Interviewer: The target is a putative chorismate mutase from Fusobacterium: MDKLEEYRKQMSEIDQKIASLFLTRMDLSIQIGNYKKEKNIPIYQEEREKIVLENIKKLTLKKKEQEYLEDFFLYLMSKSKEVQK

The starting binder is a nanobody: QVKLEESGGGLVQAGGSLRLSCAASERIPKLISAAWFRQAPGAEREFVAVIRVILDSRYYADSVKGRFTISRDNAKVTVYLQMNNLKREDTAVYFCAVIEATYDGGEVIYDPYWGQGTQVTVSS

Where do they meet?

Designer: At the target's helical residues Arg48, Asn55, Lys58, Leu59 and Glu65, and its loop residues Thr60, Leu61 and Lys62. Numbering runs sequentially along each chain, without an antibody scheme. All structures and outcomes here are predictions, so experiments might show something different.

Interviewer: The binder's Ile32, in CDR1, rests against target Leu59. Would I32F make binding worse or better?

Designer: Worse, by prediction. No reliable pose emerges, but the aromatic ring may be too bulky here.

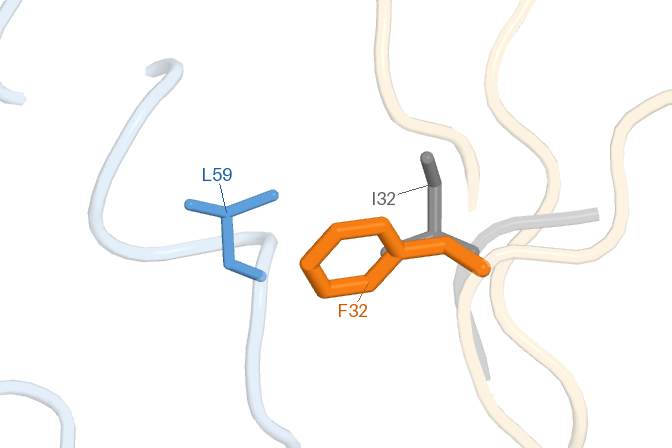
I32F beside target Leu59, with the old side chain gray, the new one orange and the target blue. Dashes in these pictures mark polar contacts in a single prediction; the discussion ignores those that don't recur across predictions.

Interviewer: Does I32G, removing that side chain from target Leu59, give better affinity than the running best?

Designer: No, poorer predicted affinity. Its placement is uncertain; glycine probably gives up useful hydrophobic contact and loosens the loop.

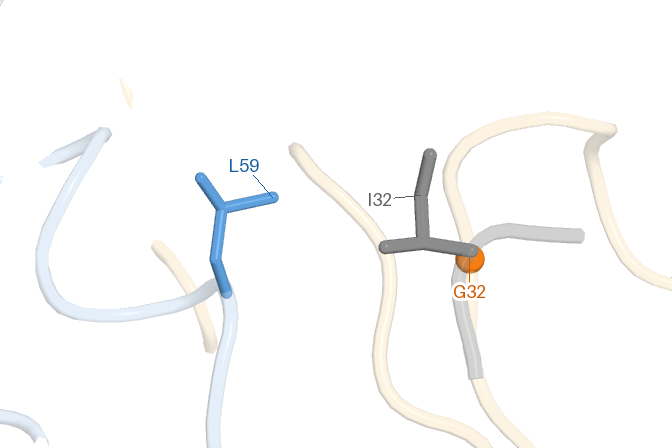
I32G laid onto the earlier pose, beside target Leu59.

Interviewer: In CDR3, Tyr110 lies against target Asn55, Lys58 and Leu59, with a backbone hydrogen bond to Asn55. True or false: Y110W changes binding very little.

Designer: False; predicted binding deteriorates. Without a dependable pose, I can only suggest that the larger indole fits poorly against the helix.

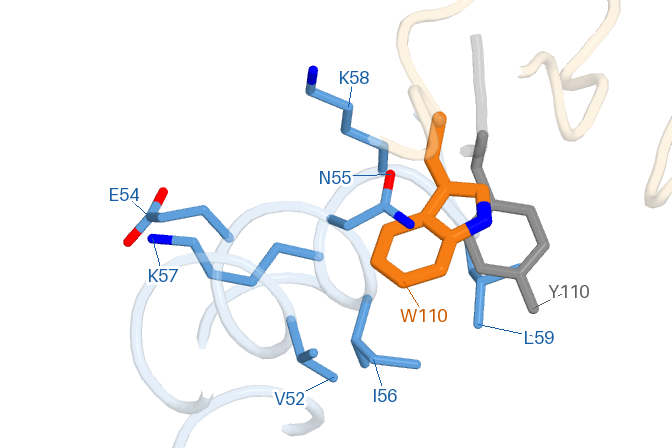
Y110W laid onto the earlier pose, near target Asn55, Lys58 and Leu59.

Interviewer: Ser33 in CDR1 grazes target Leu59. Is S33V affinity-enhancing, affinity-reducing or neutral?

Designer: Affinity-reducing, as modelled. The new contacts are unresolved, though a branched, nonpolar side chain may suit this spot badly.

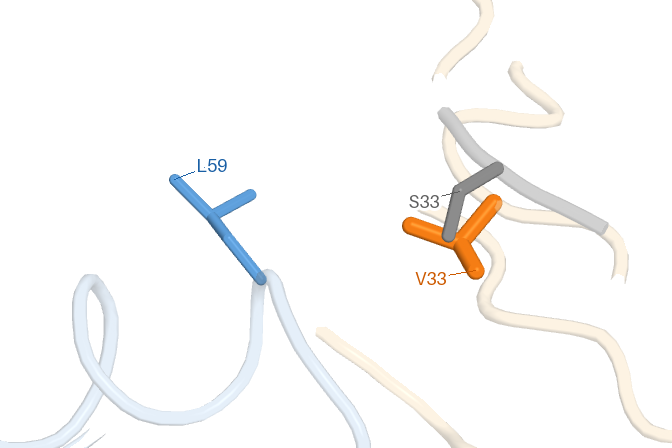
S33V beside target Leu59.

Interviewer: CDR2's Arg52 forms a salt bridge with target Glu65. In CDR3, Ile99 contacts target Lys58 through Leu61, and Val108's backbone hydrogen-bonds to target Asn55. After R52G+I99T+V108Y, does the binder attach better?

Designer: No, it is predicted to attach less well, with no trustworthy pose. Losing the bridge or making a hydrophobic contact polar could hurt, but no single swap can be blamed.

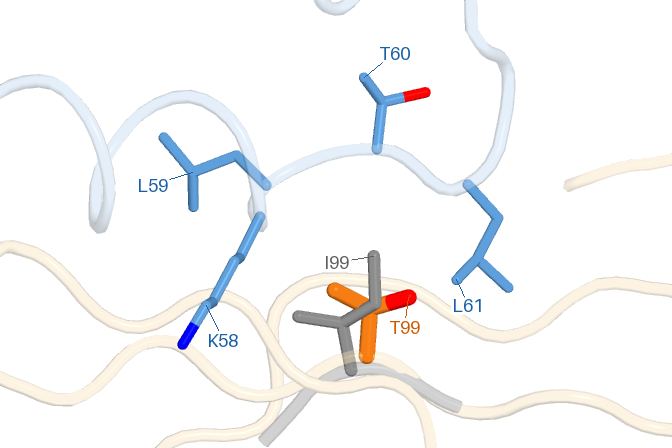
I99T laid onto the earlier pose, with target Lys58 through Leu61.

Interviewer: The binder's Tyr59, in CDR2, only brushes target Lys62. Would Y59A make binding worse or better?

Designer: Better, in the prediction, so this becomes the running best. Alanine makes no lasting target contact, which leaves the gain unexplained.

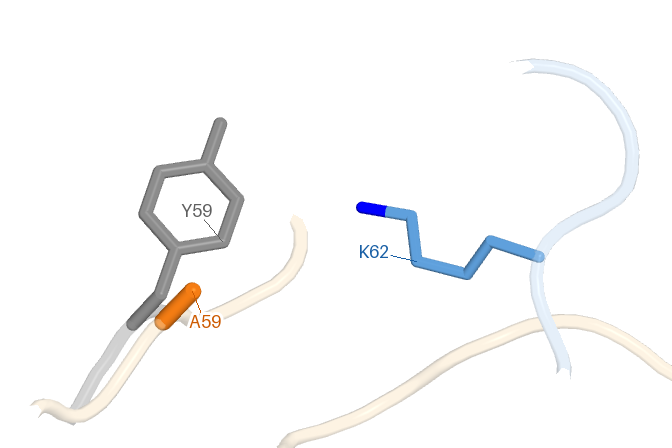
Y59A near target Lys62.

Interviewer: Binder Val108 has that backbone bond to target Asn55. Does V108I improve affinity?

Designer: Yes, computed affinity improves, and the swap is kept alongside Y59A. The same bond persists, so the contacts don't reveal why the extra carbon helps.

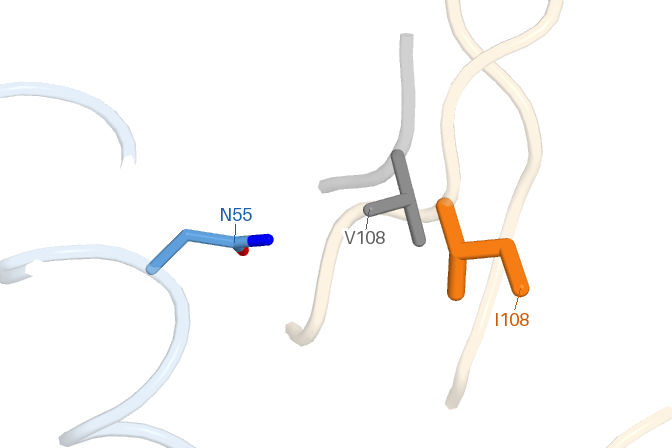
V108I beside target Asn55.

Interviewer: Binder Ile99 spans target Lys58 through Leu61. True or false: I99V changes binding very little.

Designer: False; modelled binding deteriorates. Valine retains target Leu59 and Leu61 but misses Lys58 and Thr60, so its shorter reach is the likely cost.

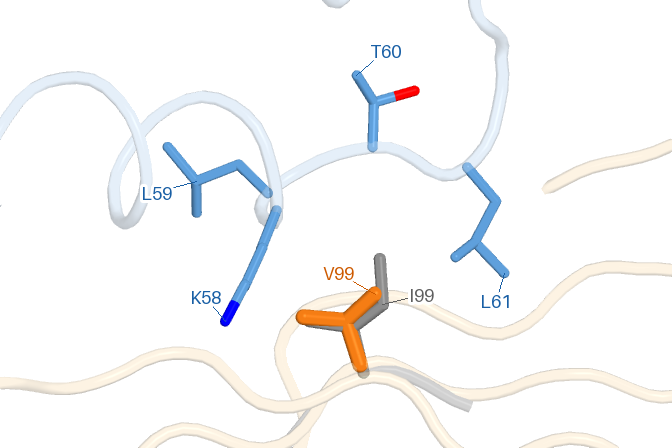
I99V with target Lys58, Leu59, Thr60 and Leu61.

Interviewer: How would you classify I99L, replacing the same isoleucine over that stretch?

Designer: Strongly affinity-reducing, by prediction, and no convincing pose forms. Leucine matches isoleucine in size, which suggests that the position of the branch matters.

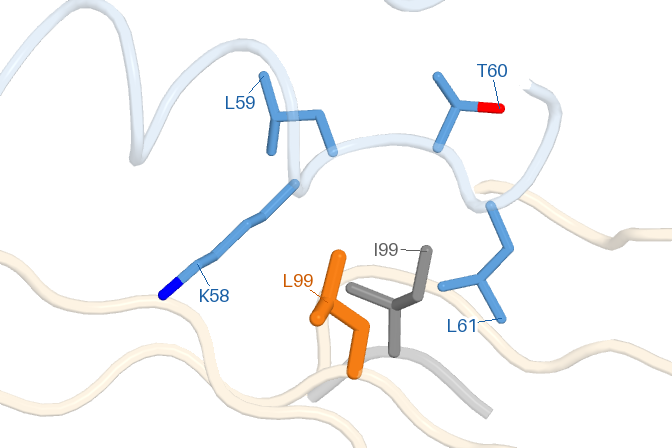
I99L with target Lys58 through Leu61.

Interviewer: In the running best, binder Ile32 just skims target Leu59. Does the binder attach better after I32L?

Designer: No, it is expected to attach less well. Leucine touches the same residue just as lightly, so the contacts offer no explanation.

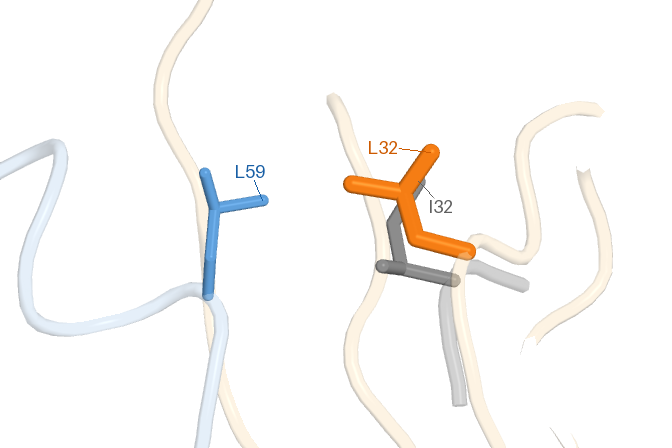
I32L beside target Leu59.

Interviewer: Binder Arg52 pairs with target Glu65 but also sits near the target's positive Lys62. Would R52L make binding worse or better?

Designer: Far worse, as computed, with no settled pose. The salt bridge probably matters more than any relief from repulsion.

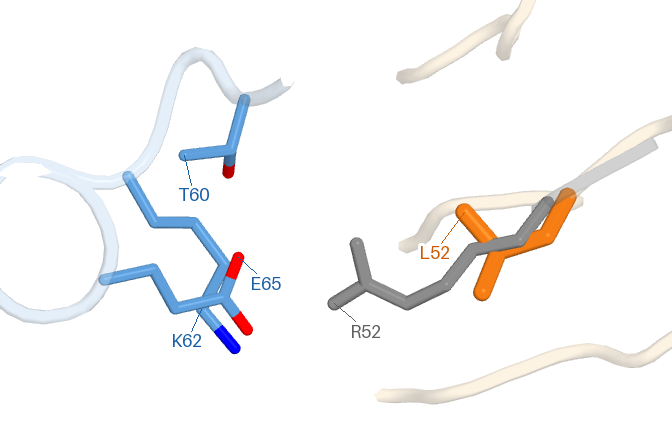
R52L laid onto the earlier pose, with target Thr60, Lys62 and Glu65.

Interviewer: Does R52S, putting a small polar residue by those same two charges, give better affinity?

Designer: No, far poorer predicted affinity. The pose is again uncertain, but polarity alone seems unable to replace arginine's charge and reach.

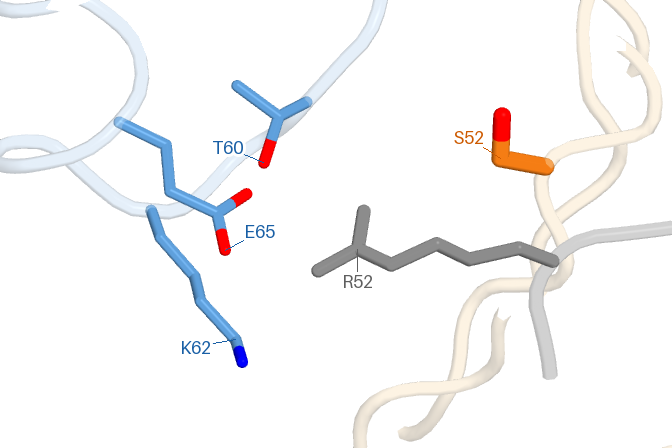
R52S with target Thr60, Lys62 and Glu65.

Interviewer: Binder Ser33 grazes target Leu59, binder Ala59 has no stable partner, and binder Ile99 covers target Lys58 through Leu61. True or false: S33E+A59E+I99V changes binding very little.

Designer: False; predicted binding improves greatly, and all three swaps enter the running best. Binder Glu33 rests on target Thr60 and hydrogen-bonds to it and to the backbone of Leu61. Binder Glu59 forms a salt bridge with target Lys62, while binder Val99 contacts target Leu59 and Leu61. Elsewhere, the binder's Ile32, Ala97 and Pro112 gain packing against target Leu59, Leu61 and Lys58, respectively.

The new polar contacts plausibly outweigh having both glutamates near the target's negative Glu65. Still, no swap can take individual credit, and I99V alone is unfavorable.

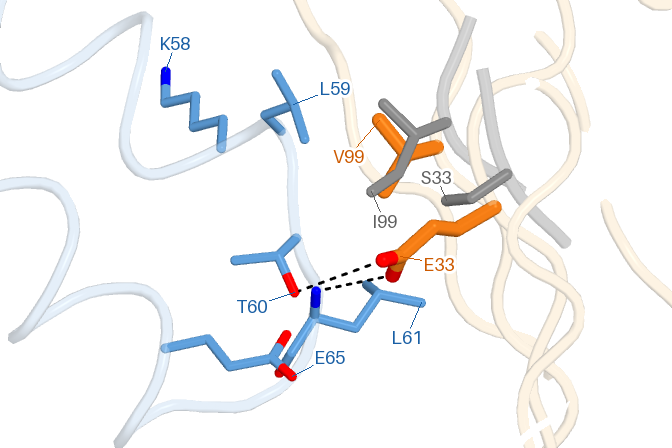
I99V and S33E with target Lys58 through Leu61 and Glu65.

Interviewer: In CDR3, Val99 touches the two target leucines, Glu107 forms a salt bridge with target Arg48, and Tyr110 now lies against target Asn55, Ile56, Lys58 and Leu59. How would you classify V99I+E107L+Y110F?

Designer: Strongly affinity-reducing, in the prediction. Binder Ile99 regains target Thr60, but binder Glu33 loses its packing there and its hydrogen bonds to the loop. Binder Leu107 gives up the bridge and merely brushes target Arg48 and Ile51. Binder Phe110 keeps the backbone bond but loses target Ile56. The missing polar contacts may explain the drop, and isoleucine may compete with Glu33 for room, though the swaps' effects can't be separated.

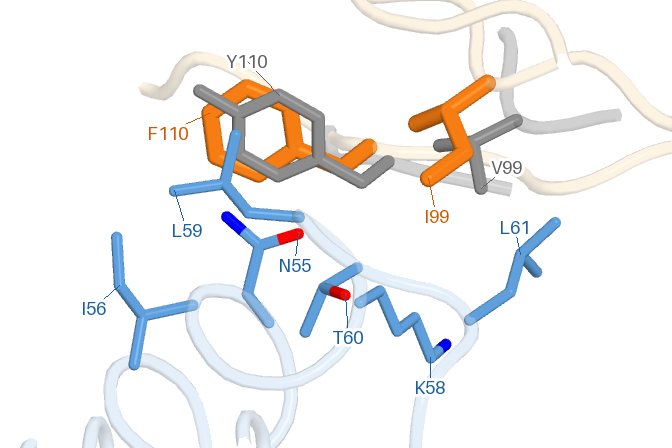
Y110F and V99I with target Asn55, Ile56 and Lys58 through Leu61.

Interviewer: With only E107Y, replacing the glutamate paired with target Arg48, does the binder attach better?

Designer: No, less well, as modelled. Tyrosine lies against target Arg48, Ile51 and Val52, and binder Gly106 gains a backbone hydrogen bond to Arg48. However, the salt bridge goes, as do the bonds from binder Glu33 to target Thr60 and binder Tyr110 to target Asn55. Binder Pro112 also leaves target Lys58. The new packing apparently cannot repay those losses.

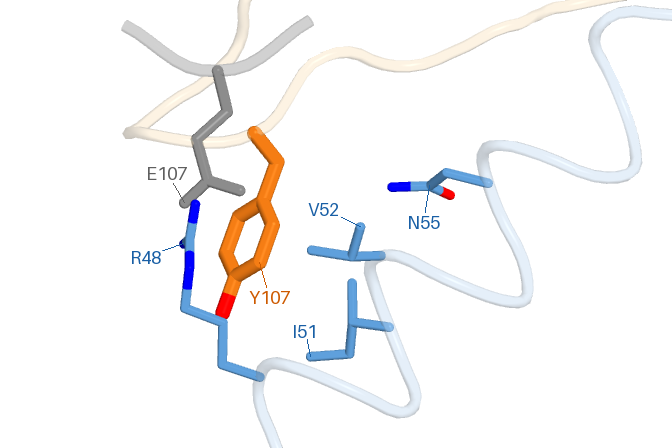
E107Y with target Arg48, Ile51, Val52 and Asn55, the old binder laid onto the new pose.

Interviewer: Asp104 in CDR3 has no consistent target contact. Would D104Y make binding worse or better?

Designer: Neither; predicted binding is about the same, and the swap isn't kept. Tyrosine finds no steady partner either, probably because this position lies outside the interface.

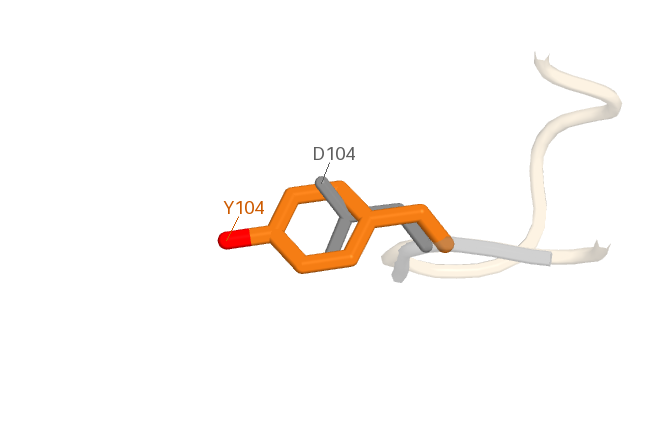
D104Y, with no target residue close enough to draw.

Interviewer: Which design is best overall?

Designer: The one carrying S33E+Y59E+I99V+V108I relative to the start. It is predicted to bind far better than the starting design, with a confidently modelled interface.

Its sequence is: QVKLEESGGGLVQAGGSLRLSCAASERIPKLIEAAWFRQAPGAEREFVAVIRVILDSREYADSVKGRFTISRDNAKVTVYLQMNNLKREDTAVYFCAVVEATYDGGEIIYDPYWGQGTQVTVSS

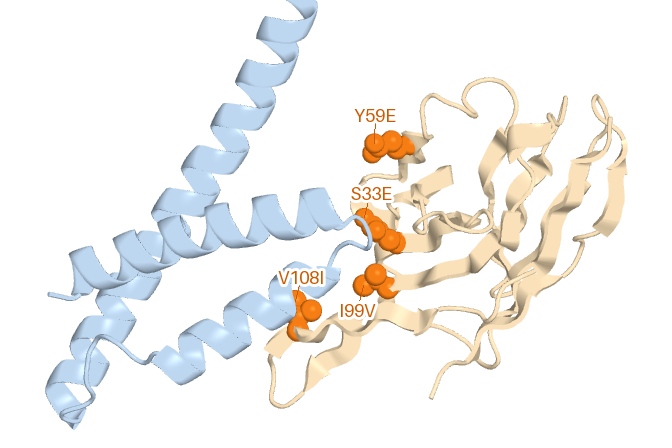
The final complex, with the target pale blue, the binder pale orange and side chains that differ from the start as orange spheres.

Interviewer: What does this target want from a binder?

Designer: The predictions favor a closely fitted hydrophobic center. The binder's Ile32, Val99 and Tyr110 cover target Leu59, while its Ala97, Val99 and framework residues Phe37 and Trp114 surround target Leu61. Binder Phe47 and Pro112 lean on target Lys62 and Lys58, respectively, and the backbones of binder Ile108 and Tyr110 hold target Asn55.

Around that center, they favor charged binder side chains with specific partners: Arg52 for target Glu65, Glu107 for target Arg48, Glu59 for target Lys62, and Glu33 for hydrogen bonds to the target loop. The last two are supported only as a set with Val99; without them, isoleucine is preferred at that position.

They disfavor trading the binder's salt bridges for uncharged side chains, as well as leucine at 99, tryptophan at 110, valine at 33, and phenylalanine, glycine or leucine at 32. At the hydrophobic positions, shape appears to matter as well as size.